The target is a helix-turn-helix domain-containing protein from Mycobacteriales.

Target sequence: MRRASTGIVPTEDNNMHKPEEPHYRGEQAAAERIAEKYGVRCSSRFVKTETESGRLAVVIFAHQRWYAESDLDAWFASKRKVLSTGGAA

Starting minibinder sequence: PSARERPLTARDAQRLLRFVRRFNRMIDELARRHAAGQGAVGRMSDAEFEAFRQRQVDANNADIEAYLARYGMTLSEFIARHLQ

Here is the predicted structure of the unmutated complex.
């Protein structure tokens, strides 16, 4: 055990920790984010199916599914196959 | 934000992760007993056990969220920082 209680470490701990990306808790939150960001309606059940098939990456923490923003982005890009649609509207 | 009222120390984060590991082991043990037909959980149908498990998970995550909120941190932020 370090002497953290007596050793004040004034190094970079005061530089603030910056979250790298948001994580969404559960399939419902992921579905809501997908609708907001990509304009595609999908159910939480569809998100669950895509997760269980392995097509949508997930982080398991405390027996709960969490979806990183970057994982949703990669999933959406893969789903569209990026066929040069010339501006996905 | 640059001015949090109470930062979550590395020791605090490690304690939380240890608690989560103990919780995971408890849930896994209950799942093993369910599959083996042992104890109260062994008498549950698969659907009943899944609902029971989800209730335990929801309660545990709510406790974690409440704890982290005292430090001005969301669970999403905690996961991004420590499971990144």
């Amino acid at each position: 055990m370090r002497r953290a209680s007596t050793g004040i470490v004034p190094t970079e701990d005061n530089n603030m920790h910056k979250p790298e990306e948001p994580h969404y808790r559960g399939e419902q939150a992921a579905a809501e984010r997908i609708a907001e960001k990509y304009g595609v309606r999908c159910s939480s059940r569809f998100v669950k199916t895509e997760t269980e098939s392995g097509r949508l990456a997930v982080v398991i923490f405390a027996h709960q599914r969490w979806y990183a923003e970057s994982d949703l982005d990669a999933w959406f890009a893969s789903k569209r196959k990026v066929l040069s649609t010339g501006g996905a509207a | 934000p640059s001015a949090r009222e109470r930062p979550l120390t590395a020791r605090d984060a490690q304690r939380l992760l240890r608690f989560v590991r103990r919780f995971n082991r408890m849930i896994d043990e209950l799942a093993r007993r369910h599959a083996a037909g042992q104890g109260a959980v062994g008498r549950m149908s698969d659907a009943e056990f899944e609902a029971f498990r989800q209730r335990q998970v929801d309660a545990n995550n709510a406790d974690i969220e409440a704890y982290l909120a005292r430090y001005g941190m969301t669970l999403s932020e905690f996961i991004a920082r420590h499971l990144q």

Every structure and outcome described here is a model prediction, not an experimental result.

The first variant puts leucine in place of Ile79, in binder helix 3, and counts as a large loss for predicted binding. The isoleucine rests against target His23, Phe61 and Trp66, whereas the leucine variant cannot be placed reliably on the target. The two side chains are equal in size and both hydrophobic, which suggests that the position of the branch matters among these rings. The starting design remains the running best.

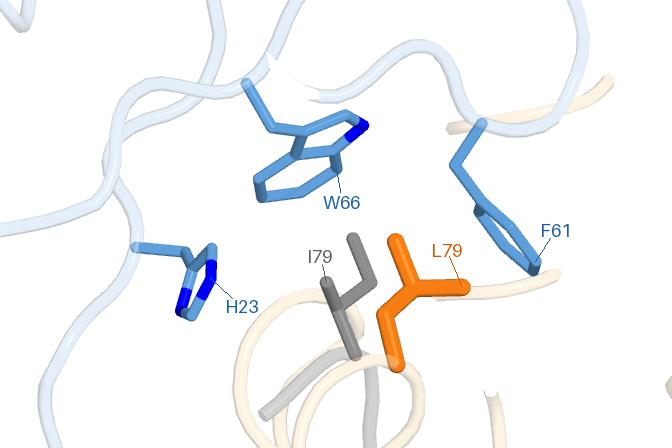
Leucine (orange) in place of Ile79 (gray), overlaid on the earlier pose, with target His23, Phe61 and Trp66 (blue). In every panel, a dashed line is a polar contact in that particular model; some don't hold up in repeat predictions, and the text doesn't count them.

In the computational screen, tyrosine in place of Asp58 in binder helix 2, together with leucine in place of Arg81 in helix 3, is predicted to weaken binding greatly. Beforehand, Asp58 only grazes target Gln64 and Arg81 has no persistent partner; afterwards, the binding mode is uncertain. These sparse contacts do not explain the loss, and neither swap can be blamed alone. Both are dropped.

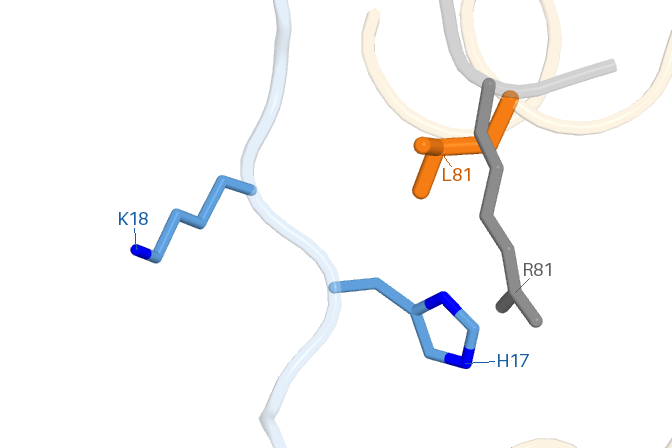
Leucine in place of Arg81, overlaid on the earlier pose, with target His17 and Lys18.

Isoleucine in place of Leu75, in binder helix 3, is expected to improve binding greatly. Both residues lie against target Phe61 and Trp66, so the partners are unchanged. Moving the branch closer to the backbone probably gives a snugger fit to the two aromatic rings without adding bulk. This variant becomes the running best.

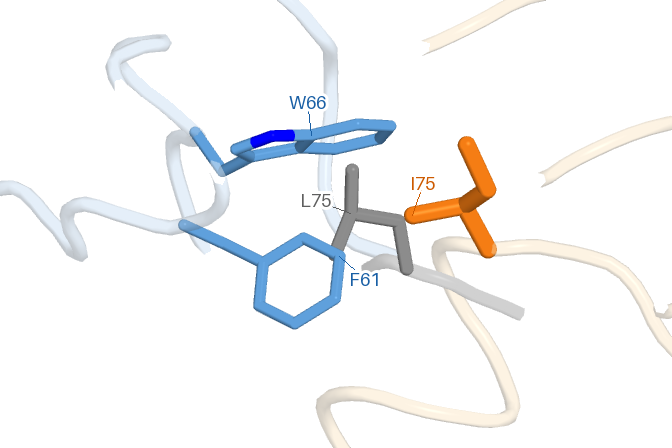
Isoleucine in place of Leu75, with target Phe61 and Trp66.

Methionine in place of Val57, in binder helix 2, rates as a loss for predicted binding. Valine sits against target Gln64, and the longer methionine reaches target His63 as well. The added reach may not repay the cost of ordering a flexible side chain beside these polar residues. Val57 is retained.

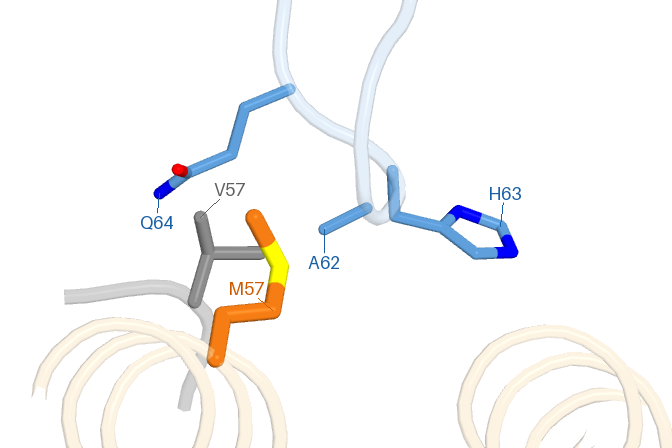
Methionine in place of Val57, with target Ala62, His63 and Gln64.

The screen predicts that isoleucine in place of Val20, in binder helix 1, weakens binding sharply. Valine nestles against target Phe61 and Ala62, but with isoleucine no dependable arrangement of the complex emerges. The swap adds only a methylene group, so the space beside these target residues is probably tight. Val20 stays.

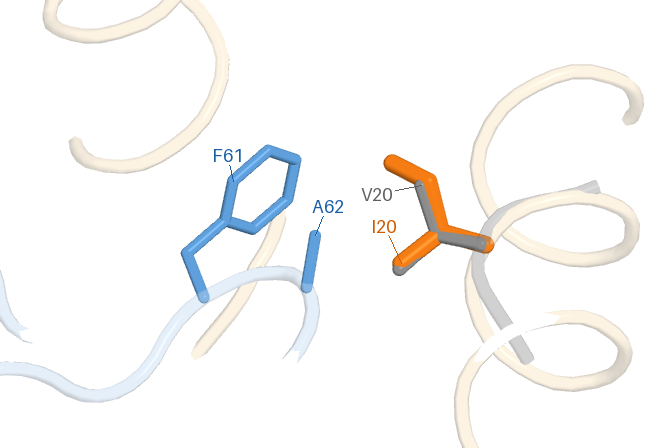
Isoleucine in place of Val20, overlaid on the earlier pose, with target Phe61 and Ala62.

Asparagine in place of Ser76, in binder helix 3, is expected to weaken binding. Serine touches target His23 and hydrogen-bonds to its backbone. Asparagine still touches that histidine, but bonds instead to its side chain and to the backbone of target Glu21. The short serine link to the His23 backbone may seat the helix better than the rearranged bonds do, and the swap is discarded.

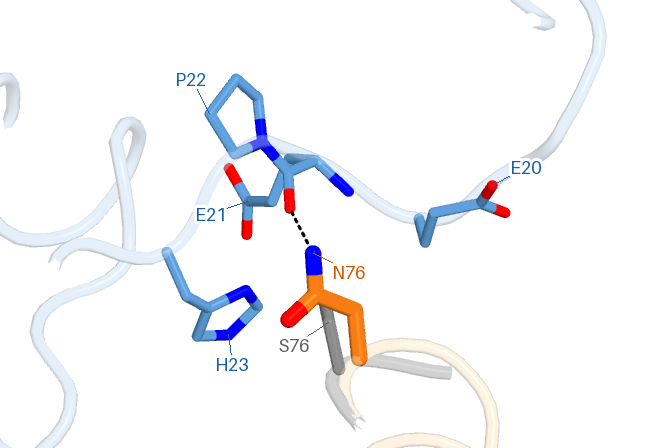
Asparagine in place of Ser76, with the earlier binder overlaid on the new pose beside target Glu20, Glu21, Pro22 and His23.

Arginine in place of Ile79, in binder helix 3, amounts to a large loss for predicted binding. In the running best, the isoleucine is surrounded by target His23, Val59, Phe61 and Trp66; the arginine variant has no trustworthy placement. A long, charged side chain is likely a poor match for this largely nonpolar patch. Taken with the leucine result, this suggests that the site selects for shape as well as hydrophobicity. Ile79 is kept.

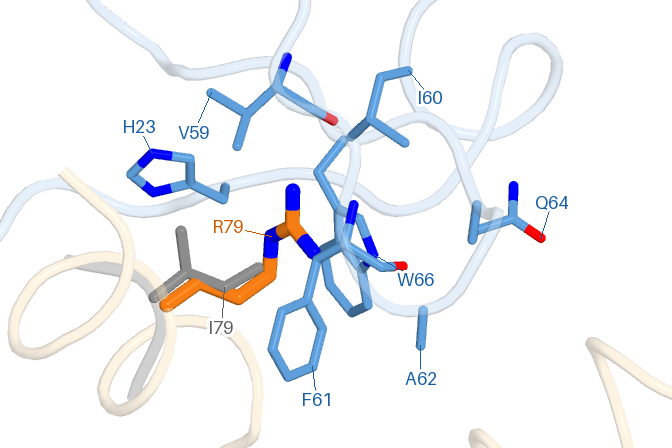
Arginine in place of Ile79, overlaid on the earlier pose, with target residues including His23, Val59, Phe61 and Trp66.

In the calculations, threonine in place of Arg81, in binder helix 3, is predicted to weaken binding severely. The arginine has no lasting target contact in the running best, yet the variant lacks a well-defined bound position. The contacts offer no explanation, although the lost positive charge could contribute. The running best is unchanged.

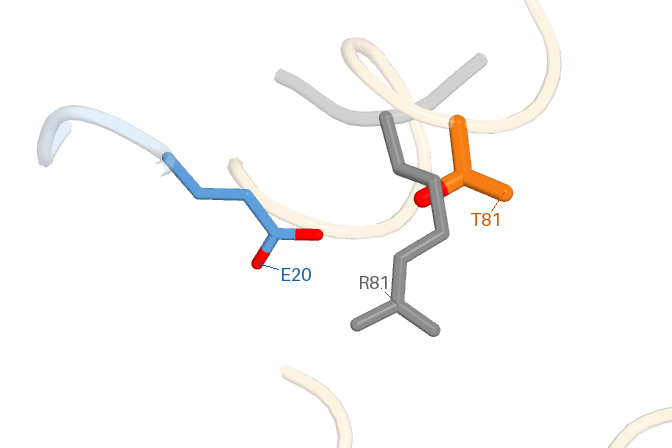
Threonine in place of Arg81, overlaid on the earlier pose, with target Glu20.

Tyrosine in place of Arg53 in binder helix 2, combined with glycine in place of Ala80 in helix 3, is expected to weaken binding greatly. Tyrosine hydrogen-bonds to target His63, which the arginine only brushes, while glycine gives up alanine's contact with target Glu20 and merely skims target His23. The binder moves, separating its Phe23 from target Ala62, though also ending a like-charge approach between its Glu77 and target Glu20. Glycine may loosen the helix, but the effects of the two swaps cannot be separated. Neither is kept.

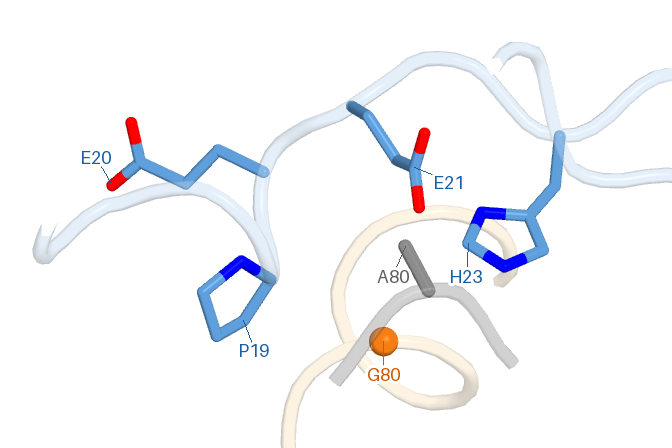
Glycine in place of Ala80, with target Pro19, Glu20, Glu21 and His23.

Histidine in place of Glu5, in the loop near the binder's N terminus, counts as a gain for predicted binding. Neither residue engages the target consistently, so direct contacts do not account for the result. An indirect effect of removing a negative charge is possible. His5 is carried forward alongside Ile75 in the new running best.

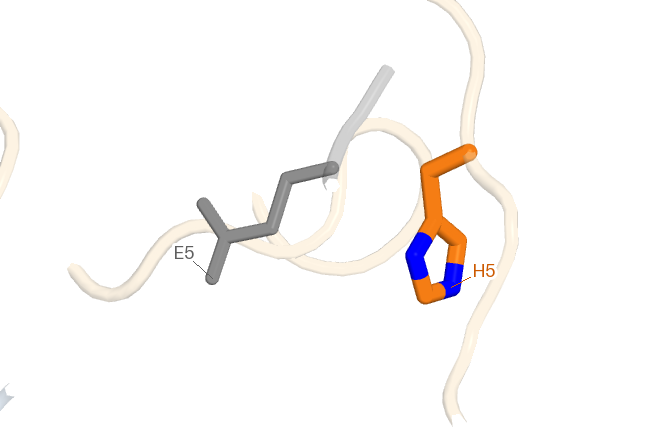
Histidine in place of Glu5, with the earlier binder overlaid on the new pose and no target residue near enough to draw.

The screen predicts much weaker binding with glutamate in place of Arg81, in binder helix 3. In the current running best, the arginine lies against target Glu20 and forms a salt bridge with it. With glutamate, the binder can no longer be positioned with confidence. Charge reversal plausibly turns attraction into repulsion, although the earlier losses at this position arise without a steady bridge, so the bridge may be only part of arginine's role. The swap is rejected.

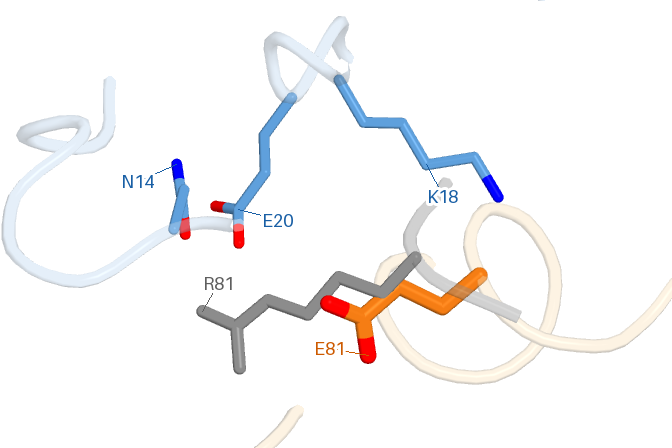
Glutamate in place of Arg81, overlaid on the earlier pose, with target Asn14, Lys18 and Glu20.

Alanine in place of Glu65 in binder helix 2, with asparagine in place of His82 in helix 3, is expected to weaken binding. Alanine removes a salt bridge to target Arg25, while position 82 has no regular target partner in either form. The binder settles differently, with its Asp58 now pairing with Arg25 and its Asn61 touching the same residue. These new contacts may not make up for the original bridge, though an effect of Asn82 cannot be excluded. Both swaps are set aside.

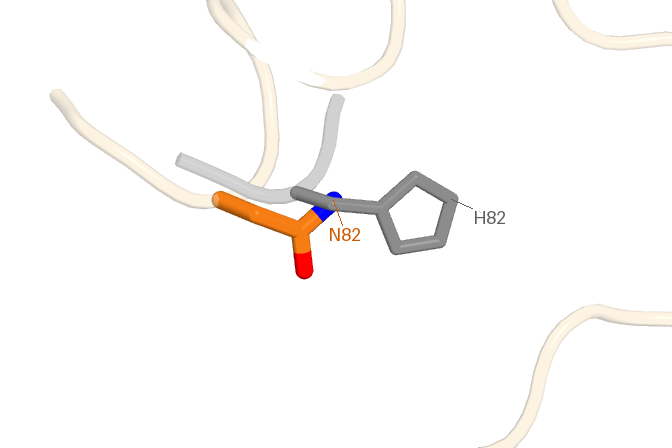
Asparagine in place of His82, with no target residue near enough to draw.

Arginine in place of Met26 in binder helix 1, together with valine in place of Leu83 in helix 3, rates as a gain for predicted binding. Position 26 makes no sustained target contact before or after, and valine preserves leucine's contact with target Phe61. Elsewhere, binder Arg53 gains a hydrogen bond to target His63. The smaller valine may let the binder seat more favorably, or Arg26 may act indirectly, so the credit belongs to the pair. Both enter the running best.

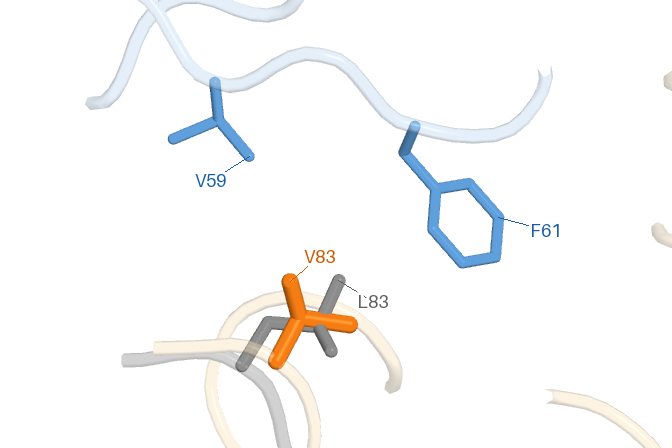
Valine in place of Leu83, with the earlier binder overlaid on the new pose beside target Val59 and Phe61.

In the screen, histidine in place of Phe78, in binder helix 3, is predicted to weaken binding. Either ring meets target Phe61, but the binder shifts when histidine is present. The smaller, more polar imidazole is probably a poorer partner for this hydrophobic side chain than a phenyl ring is. Phe78 is retained.

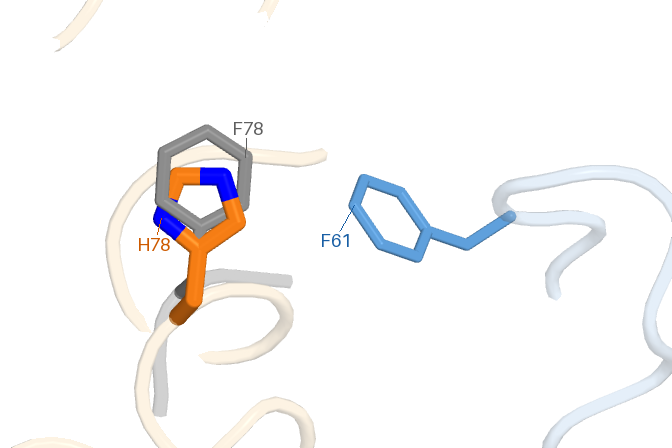
Histidine in place of Phe78, with target Phe61.

Tyrosine in place of His82, in binder helix 3, is expected to leave binding about as it is. Histidine has no settled target partner, and the larger tyrosine only brushes target Ile8, while binder Gln84 comes to rest against target Val59. These peripheral contacts seem to add little, and the running best keeps His82.

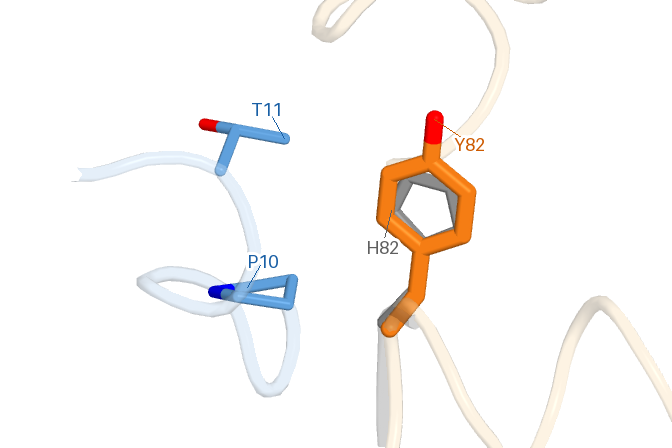
Tyrosine in place of His82, with the earlier binder overlaid on the new pose beside target Pro10 and Thr11.

Tyrosine in place of Phe23, in binder helix 1, counts as a loss for predicted binding. Phenylalanine leans on target Ala62, whereas tyrosine holds no stable contact. Binder Asn61 gains a hydrogen bond to the Ala62 backbone, but binder Asn24 and Arg53 lose theirs to the backbone of target His63, and Arg53 also releases that residue's side chain. Accommodating the added hydroxyl seems to disturb the polar network around this target loop. Phe23 stays.

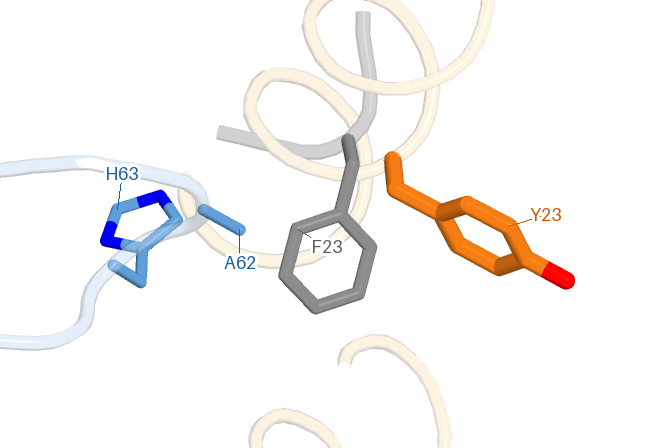
Tyrosine in place of Phe23, with target Ala62 and His63.

The screen predicts essentially unchanged binding with glutamine in place of Arg11, in binder helix 1. Neither side chain has a consistent partner on the target, which fits a position tolerant of losing its charge. A hydrogen bond between binder Gln84 and target His23 disappears at little apparent cost. The running best keeps Arg11.

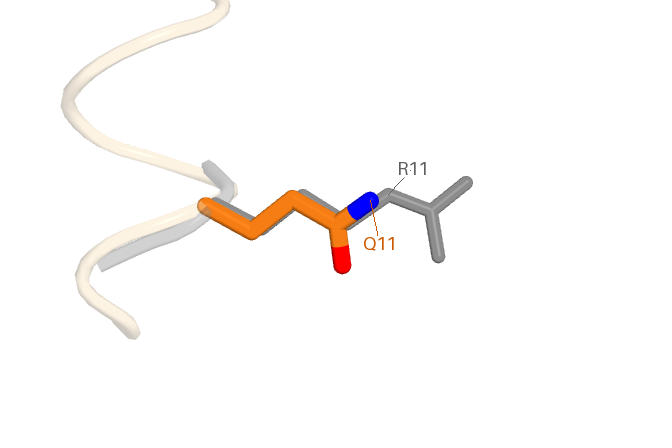
Glutamine in place of Arg11, with the earlier binder overlaid on the new pose and no target residue near enough to draw.

Phenylalanine in place of Arg81, in binder helix 3, is expected to weaken binding greatly. Arginine's packing and salt bridge with target Glu20 give way to a contact between the phenyl ring and target Lys18, and binder Gln84 loses its hydrogen bond to target His23. Nonpolar bulk apparently cannot substitute for a positive charge here. The swap is dropped.

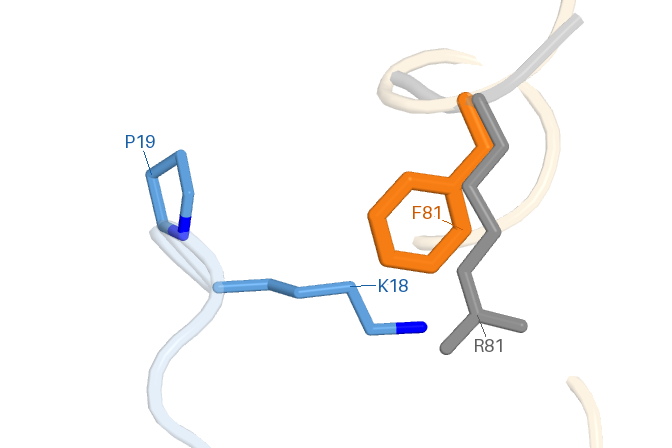
Phenylalanine in place of Arg81, with the earlier binder overlaid on the new pose beside target Lys18 and Pro19.

Asparagine in place of Arg81, in binder helix 3, rates as a loss for predicted binding. It still lies against target Glu20 but, being neutral, cannot form the salt bridge. The retained contact may explain why the penalty is milder than for the other swaps at this position, all of which also remove the positive charge. Arg81 is retained.

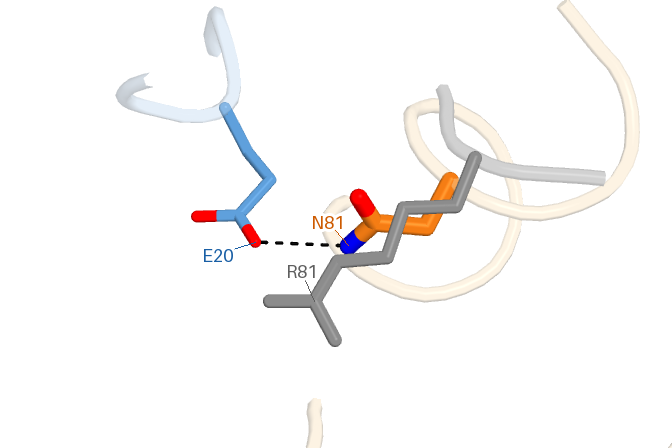
Asparagine in place of Arg81, with target Glu20.

The best design overall carries histidine in place of Glu5, arginine in place of Met26, isoleucine in place of Leu75 and valine in place of Leu83. It is predicted to bind far better than the starting design, and its interface is modelled with confidence.

Final minibinder sequence: PSARHRPLTARDAQRLLRFVRRFNRRIDELARRHAAGQGAVGRMSDAEFEAFRQRQVDANNADIEAYLARYGMTISEFIARHVQ

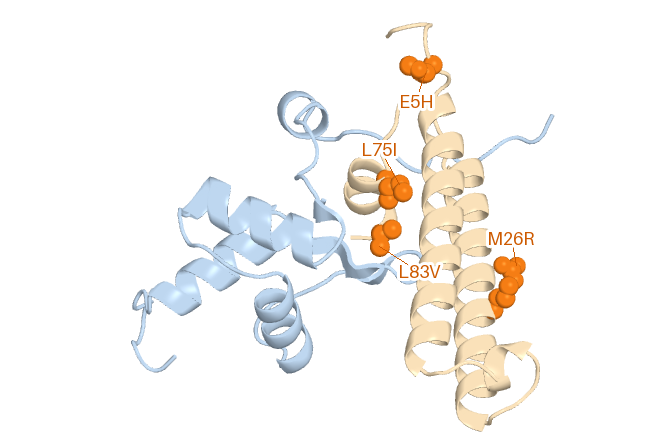
The whole final complex, with the target in pale blue, the binder in pale orange and the side chains that differ from the start as orange spheres.

The predictions favor a binder that covers target Phe61 and Trp66 with closely fitted hydrophobic side chains. On the binder, this means isoleucine at positions 75 and 79, phenylalanine at 78 and valine at 20, with valine at 83 supported only in combination with Arg26. At the target's Ala62 and His63 loop, they favor binder Phe23 and a compact Val57, alongside packing from Ile27 and hydrogen bonds from Asn24, Asp28 and Arg53. At the polar edge, they favor a short Ser76 bonded to the backbone of target His23 and a positively charged Arg81 beside target Glu20.

The changes to avoid in the binder, by the same predictions, are added bulk at positions 20, 23, 57 and 76, leucine at 75 or 79, polar or charged residues at 78 or 79, and loss of the arginine at 81. Shape and charge that match the local surface appear to matter more for this target than simply reaching additional residues.